Scientist: The target is Immunity protein 53 from Bacillales: MRKYVKLEVPEVNIHPLRITEGWKVNYNNFFEIDPRNLEPDDDCWFMFTESLLQLYHEKSSITLDLGWNLDISPDGNYLVWIIKNMDWENPIHEFTSDNYKKVIEYIEFHLKQITFTW

The starting nanobody, numbered sequentially along its chain, is: EVQLVESGGGVVQPGGSLRLSCAASGFIFAQYGMYWYRQAAGIERELIAAIKKKGRKYYVDSVKGRFTISRDNSENTMYLQMNSLRAEDTGLYYCARPKILGGLPLSYSDLIWGQGTLVTVSS

Computed backbone of the complex, before any changes:
Amino acid sequence: MRKYVKLEVPEVNIHPLRITEGWKVNYNNFFEIDPRNLEPDDDCWFMFTESLLQLYHEKSSITLDLGWNLDISPDGNYLVWIIKNMDWENPIHEFTSDNYKKVIEYIEFHLKQITFTW
Amino acid sequence: EVQLVESGGGVVQPGGSLRLSCAASGFIFAQYGMYWYRQAAGIERELIAAIKKKGRKYYVDSVKGRFTISRDNSENTMYLQMNSLRAEDTGLYYCARPKILGGLPLSYSDLIWGQGTLVTVSS
Repeated sequence: MRKYVKLEVPEVNIHPLRITEGWKVNYNNFFEIDPRNLEPDDDCWFMFTESLLQLYHEKSSITLDLGWNLDISPDGNYLVWIIKNMDWENPIHEFTSDNYKKVIEYIEFHLKQITFTW
Repeated sequence: EVQLVESGGGVVQPGGSLRLSCAASGFIFAQYGMYWYRQAAGIERELIAAIKKKGRKYYVDSVKGRFTISRDNSENTMYLQMNSLRAEDTGLYYCARPKILGGLPLSYSDLIWGQGTLVTVSS
């Protein structure tokens, strides 16, 4: 593992997701940063890890997990898994994109659908 | 309590194979990326392989093609299959987990460690 110089977290805000009723936030490190606007050497890439957002809907036992699939790398993509009953071997939905806005639309659509179903 | 317990180390001849295990308990294993480090005598622990929670695998160049990392989330266990072993692979092998869920471990203090399992490659 290459040792990095200690950096302060950039001054960025968490994206204000429209999280529907019934969802618990396990963690949220999904910042208002569009990767398409970042140069390859931008310090904001340190905010792009495999674990950006995890939401749990207890009634359905569904987890929504968002991450960046190549830690710190501009060559990666967002990767969303929707998991039922903690079965990480068999996600029931998968979505990948480097498009920040499309990822938000995908997440918010499924949060609403699951809230209304269960 | 979070625990990581390595096993499977031993003495093996050059060119041989060994399979290490890391049994995890006290946390939801499937939610974490997991790491293998090794430490040769007189050297700092070095990362050798990682497996992310969604299955992406990373290897350092010195083990790429010879070592295979894997995980079994139903058994809460990570593995390291080591083939074509060389004398320079001798060392103490540690499994590790990030302290913070979703954190990228930038220093040794960002990780929770097992006790290590010794691998000796000699004639």

None of these binders has been made or tested; structures and binding effects alike are predictions.

In the first trial, is there any binding benefit from L101D+G102E?

Colleague: None. The pair is a large predicted liability. In the binder's CDR3, L101 rests against target Y27, and G102 grazes target T49 and S51. The variant has no reliable pose. Losing a hydrophobic contact and adding two negative charges could both hurt, but their effects can't be separated.

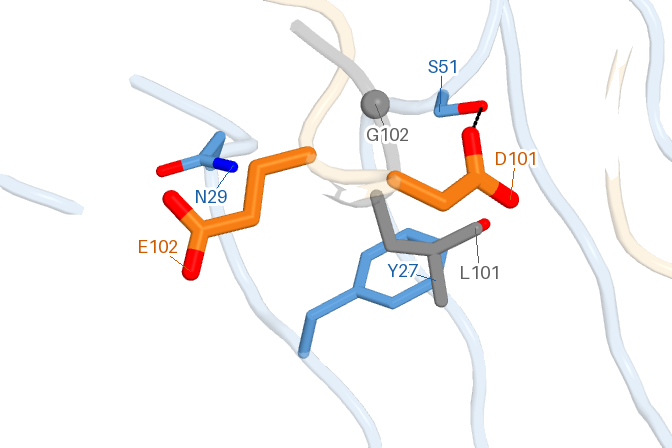
L101D+G102E near target Y27, N29 and S51, with old side chains gray, new ones orange and target residues blue. Here and below, any dashes link polar atoms that lie close in one sampled model; the text follows the consensus of the predictions, so the two can differ.

Scientist: True or false: the A30P variant is predicted to bind less tightly than the running best, still the starting design.

Colleague: False; it is predicted to bind more tightly and becomes the running best. Alanine and proline at this CDR1 position both lie against target W88, so the contacts don't explain the gain. Proline may help by stiffening the loop.

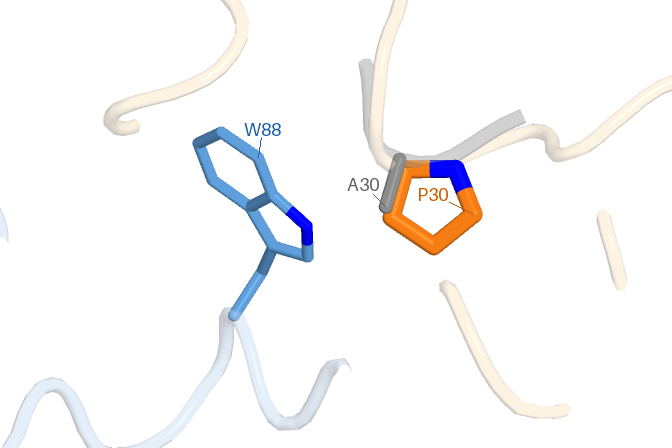
A30P beside target W88.

Scientist: With P30 carried forward, what does K54N+L104I do to affinity?

Colleague: It sharply lowers predicted affinity. K54 in CDR2 forms a salt bridge with target D65, hydrogen-bonds to the target backbone at D65 and L79, and lies against D65, L79 and W81. L104 in CDR3 contacts target T49. The variant can't be placed with confidence. Short, neutral asparagine probably can't replace lysine, though L104I may contribute.

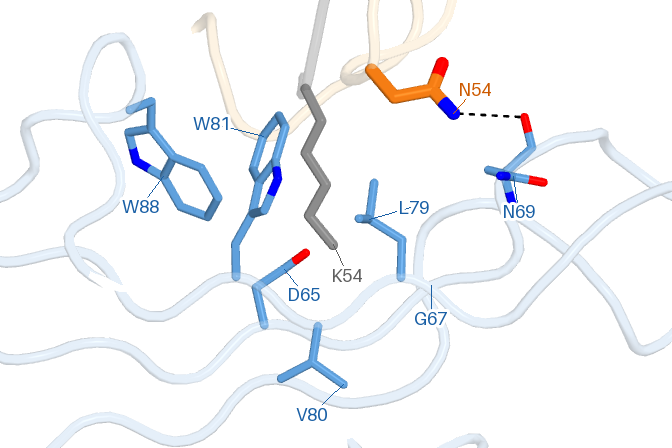
K54N among target residues including D65, L79 and W81.

Scientist: Any binding benefit from K53F+R56K?

Colleague: None; predicted binding is far worse. Both positions are in CDR2. K53 makes a salt bridge with target D65, hydrogen-bonds to target Y27, S51 and, through its own backbone, E50, and leans on E50 and W88. R56 hydrogen-bonds to the backbone of target N69 and touches L70. No dependable pose emerges. Phenylalanine lacks lysine's polar tip, a plausible cause, but neither substitution is isolated.

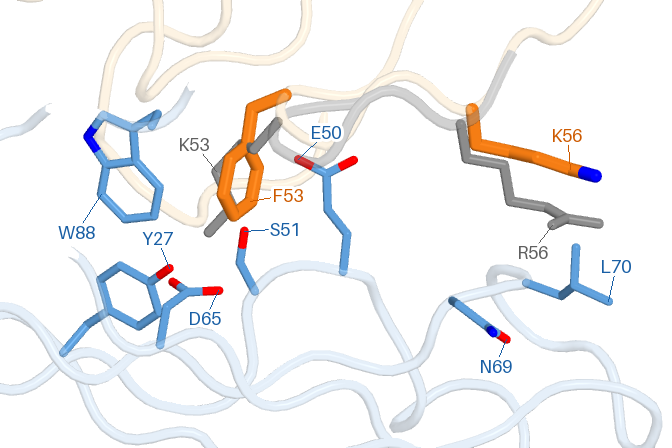
K53F+R56K with target Y27, E50, S51, D65, N69 and L70.

Scientist: True or false: K52N+K54M weakens modelled binding relative to the running best.

Colleague: True, modelled binding is much weaker. K52 in CDR2 sits against target E50 and pairs with target D71, while K54 pairs with target D65. The new pose is uncertain, but neither replacement can form a salt bridge, which may account for the loss.

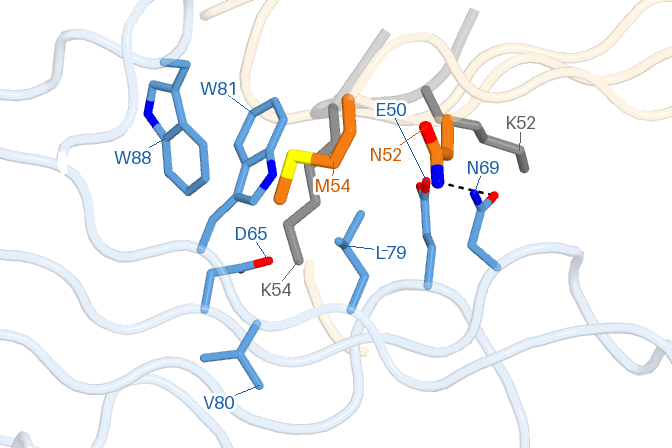
K52N+K54M with target E50, D65, L79 and W81.

Scientist: What does K53V alone do to affinity?

Colleague: It lowers predicted affinity greatly, leaving no trustworthy pose. Valine is short and nonpolar, so it presumably gives up the salt bridge to target D65 and the hydrogen bonds to target Y27 and S51.

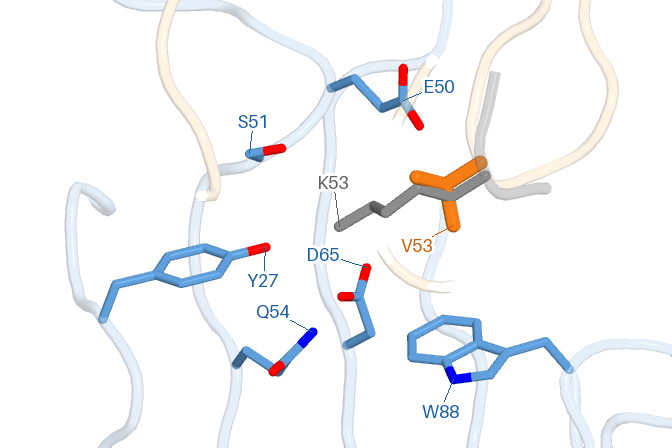
K53V with target Y27, E50, S51 and D65.

Scientist: Does G102R bring any binding benefit?

Colleague: No, it's a predicted liability. In the running best, this CDR3 glycine uses its backbone to hydrogen-bond to target N29. Arginine lies against target Y27 and N29 but loses that bond, and the added contact apparently doesn't compensate.

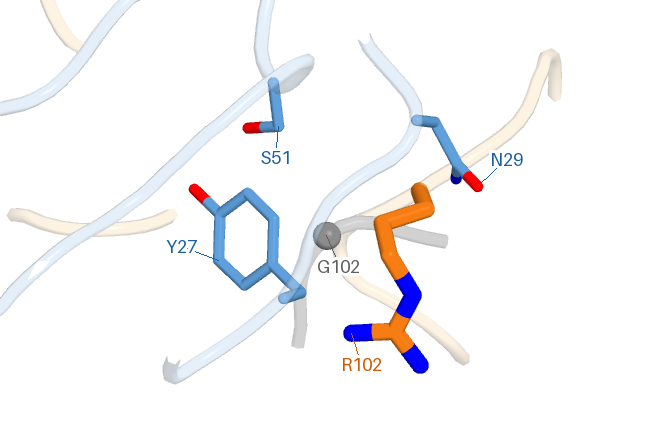
G102R with target Y27, N29 and S51.

Scientist: True or false: the K54S variant is expected to bind less tightly than the running best.

Colleague: True, far less tightly in the prediction, and its placement is unresolved. Serine can hydrogen-bond, but it has no charge for target D65 and probably too little length to run along target L79 and W81.

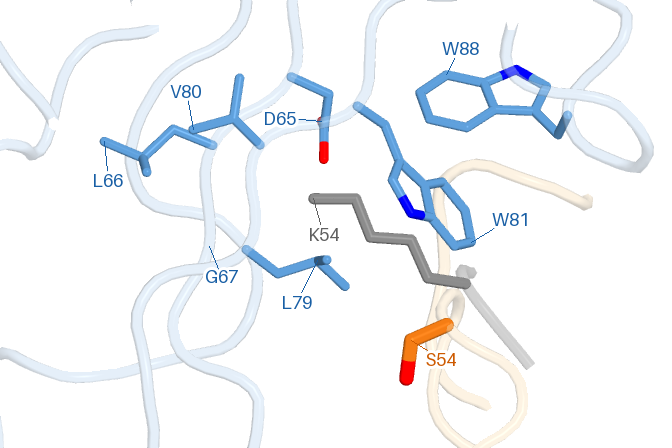
K54S with target D65, L79 and W81.

Scientist: How does K53W affect affinity?

Colleague: Computed affinity falls steeply, with no convincing pose. Tryptophan offers plenty of surface but can't pair its way into a salt bridge with target D65. Taken with valine, it suggests that this position needs lysine's charge and flexible reach more than bulk.

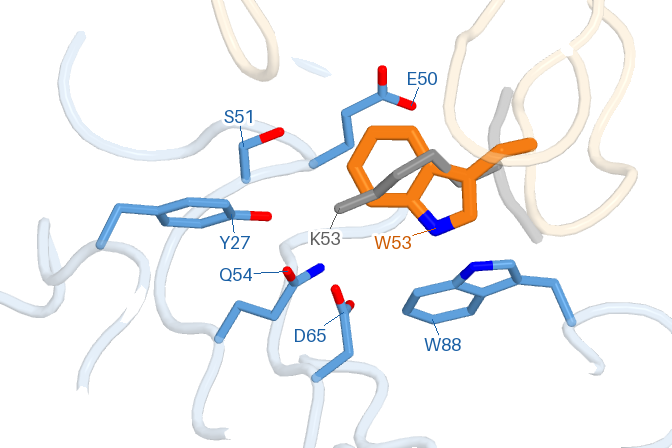
K53W with target Y27, E50, D65 and W88.

Scientist: Any binding benefit from Q31T+G33Y?

Colleague: None. It's a major predicted liability. In CDR1, Q31 hydrogen-bonds to target Q54 and rests on target W88, while G33 just brushes target E50. The variant has no reliable placement. Threonine may miss the hydrogen bond, or tyrosine may not fit where there was no side chain.

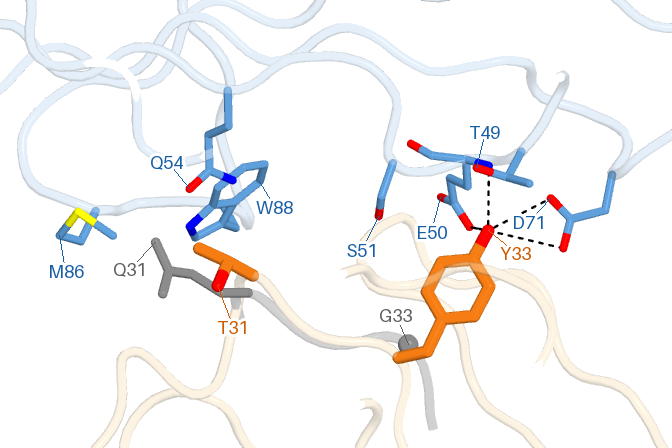
Q31T+G33Y with target E50, Q54 and W88.

Scientist: True or false: Q31V+R56I loosens predicted binding compared with the running best.

Colleague: True, predicted binding is weaker. Binder V31 keeps the contact with target W88 but loses the hydrogen bond to Q54. Binder I56 touches target N69, without arginine's bond to that backbone or its contact with L70. Nonpolar contact seems a poor exchange for these polar links, though either substitution could dominate.

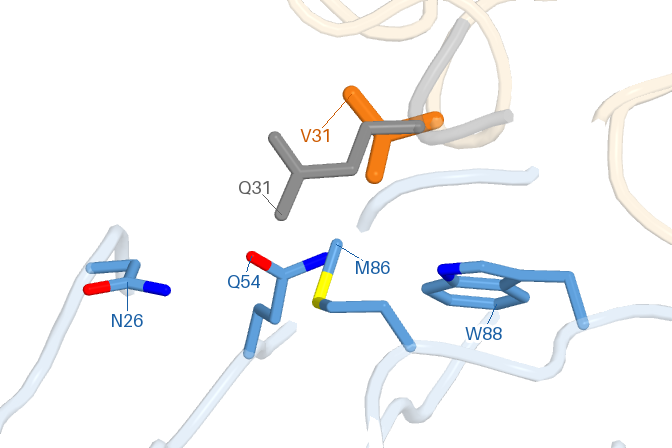
Q31V with target N26, Q54, M86 and W88.

Scientist: What does P98D do to affinity?

Colleague: Nothing meaningful; predicted affinity holds steady. Neither residue at this CDR3 position keeps a consistent contact with the target. The pose shifts, with binder Y58 gaining a hydrogen bond to the backbone of target N69 and binder L104 leaving target T49. Those changes may cancel, and the running best keeps P98.

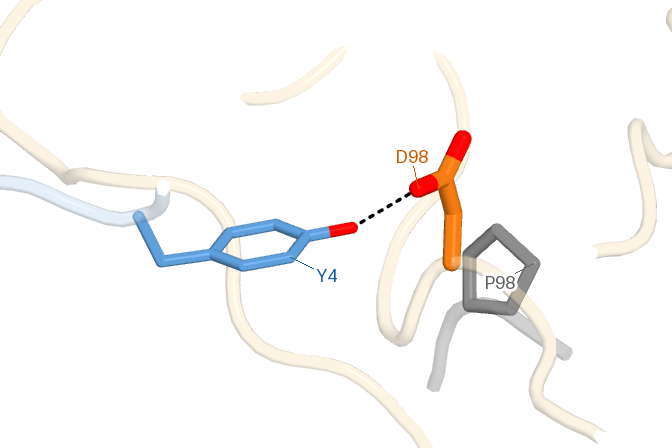
P98D with target Y4.

Scientist: Is there a binding benefit from Q31N?

Colleague: Yes, a predicted benefit, and it joins P30 in the running best. The shorter amide keeps the hydrogen bond to target Q54 and gives up contact with W88. As the pose shifts, binder K52 gains a salt bridge with target E50, and binder L104 moves from target T49 to D71. The gain may come from that reseating.

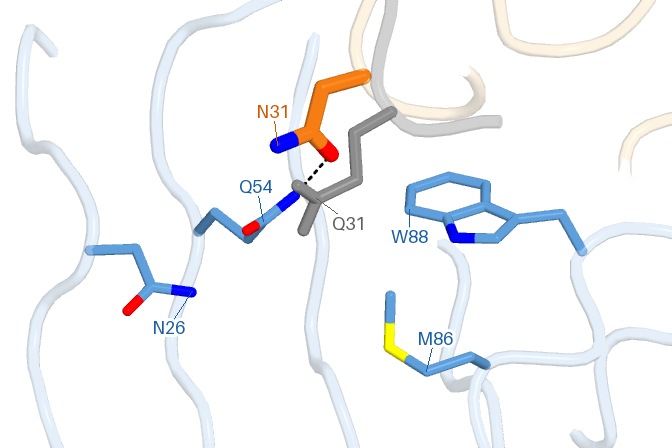
Q31N with target N26, Q54, M86 and W88.

Scientist: True or false: G33Y+I100T is modelled to bind less tightly than this running best.

Colleague: True, and the modelled loss is large. The backbone of binder G33 now hydrogen-bonds to target E50, whereas I100 in CDR3 has no lasting target contact. The variant's pose is undetermined. Crowding by tyrosine would fit both trials containing G33Y, but neither tests it alone.

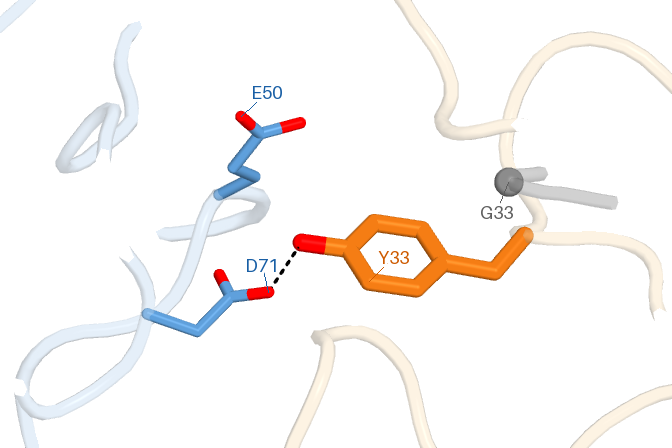
G33Y with target E50 and D71.

Scientist: What does K54V do to affinity?

Colleague: It lowers predicted affinity by a wide margin. Valine still meets target L79 and W81, but the salt bridge with D65 and the hydrogen bonds to the target backbone disappear. Binder framework residue N73 also loses its hydrogen bond to target E89. Hydrophobic contact alone appears insufficient at position 54.

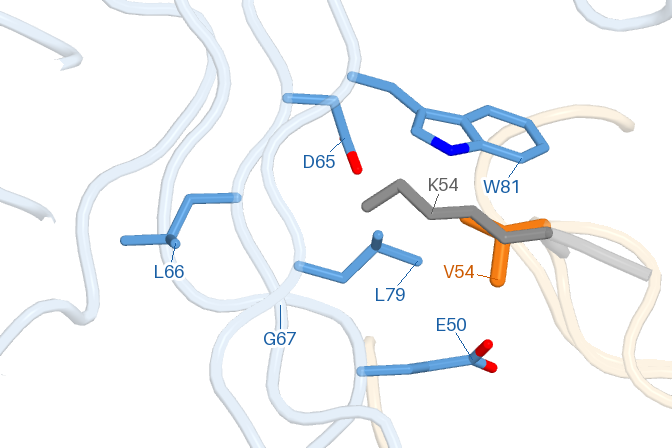
K54V with target D65, L79 and W81.

Scientist: Any binding benefit from G102P+D110G?

Colleague: None; expected binding is far weaker. In CDR3, G102 skims target T49, E50 and S51, while proline only grazes target N29. Binder position 110 has no steady target contact before or after. The pose moves, bringing binder Y108 against target V9 and taking binder L104 off target D71. These contacts hardly explain so large a loss; an altered loop shape might.

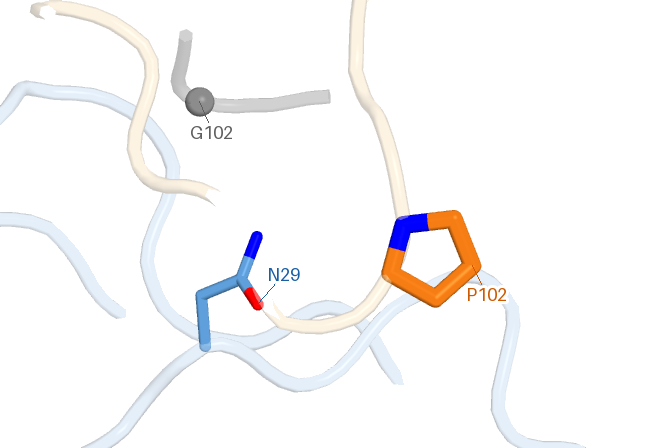
G102P near target N29, with the old binder laid onto the new pose.

Scientist: True or false: P30Y+L106Y is predicted to bind less tightly than the running best.

Colleague: False; predicted binding is tighter, and both substitutions are carried forward. Binder Y30 lies against target W88, as proline did. In CDR3, L106 scarcely reaches target R2, whereas Y106 settles against target Y4 and V5. Binder L47 and Y58 also gain contact with target M1, and binder K54 with target W88. The broader contact may explain the gain, but neither tyrosine can take sole credit.

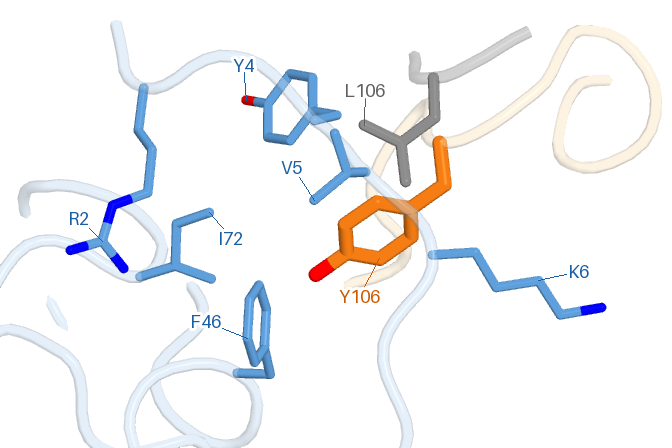
L106Y with target residues including R2, Y4 and V5.

Scientist: What does Y32F do to affinity?

Colleague: Nothing meaningful in the prediction, so the running best keeps Y32. Either ring at this CDR1 position only brushes target E50, suggesting that the hydroxyl matters little. Binder L47 and Y58 lose their contacts with target M1 at no evident cost.

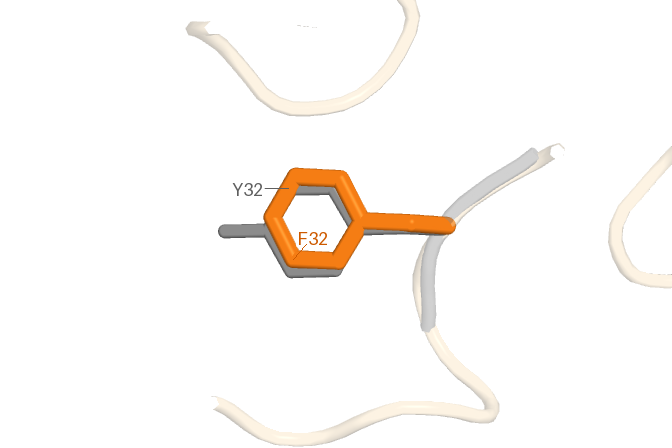
Y32F, with no target residue close enough to be drawn.

Scientist: Which design ranks best overall?

Colleague: The one carrying A30Y+Q31N+L106Y relative to the start. It is predicted to bind far better than the starting design, and its interface is modelled with confidence: EVQLVESGGGVVQPGGSLRLSCAASGFIFYNYGMYWYRQAAGIERELIAAIKKKGRKYYVDSVKGRFTISRDNSENTMYLQMNSLRAEDTGLYYCARPKILGGLPYSYSDLIWGQGTLVTVSS

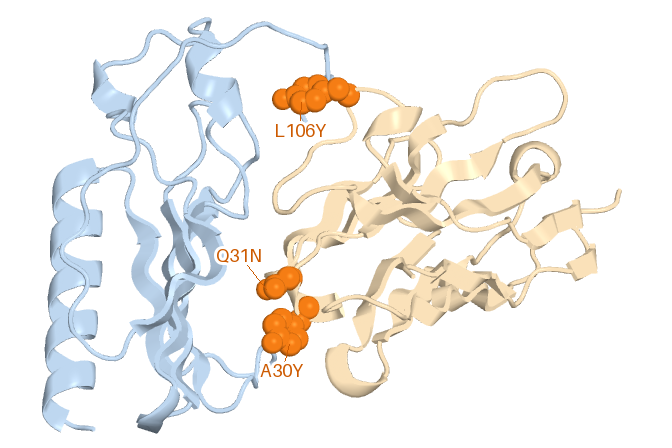
The whole final complex, with the target pale blue, the binder pale orange and side chains that differ from the start as orange spheres.

Scientist: So what does this target want from a binder?

Colleague: The predictions favor long, positively charged side chains in CDR2, facing the target's acidic E50, D65 and D71. The evidence is strongest for binder K53 and K54, which combine salt bridges, hydrogen bonds and nonpolar contact. Binder K52 and R56 also look worth keeping, as do the CDR3 leucines at 101 and 104, though each changes only alongside another position.

Around that core, the predictions favor a short amide at binder position 31 for target Q54, a ring at 30 against target W88, and tyrosine at 106 against target Y4 and V5, with the two tyrosines supported only as a pair. They argue against neutral replacements at binder positions 53 and 54, against replacing G102, and more tentatively against bulk at G33, whose backbone meets target E50.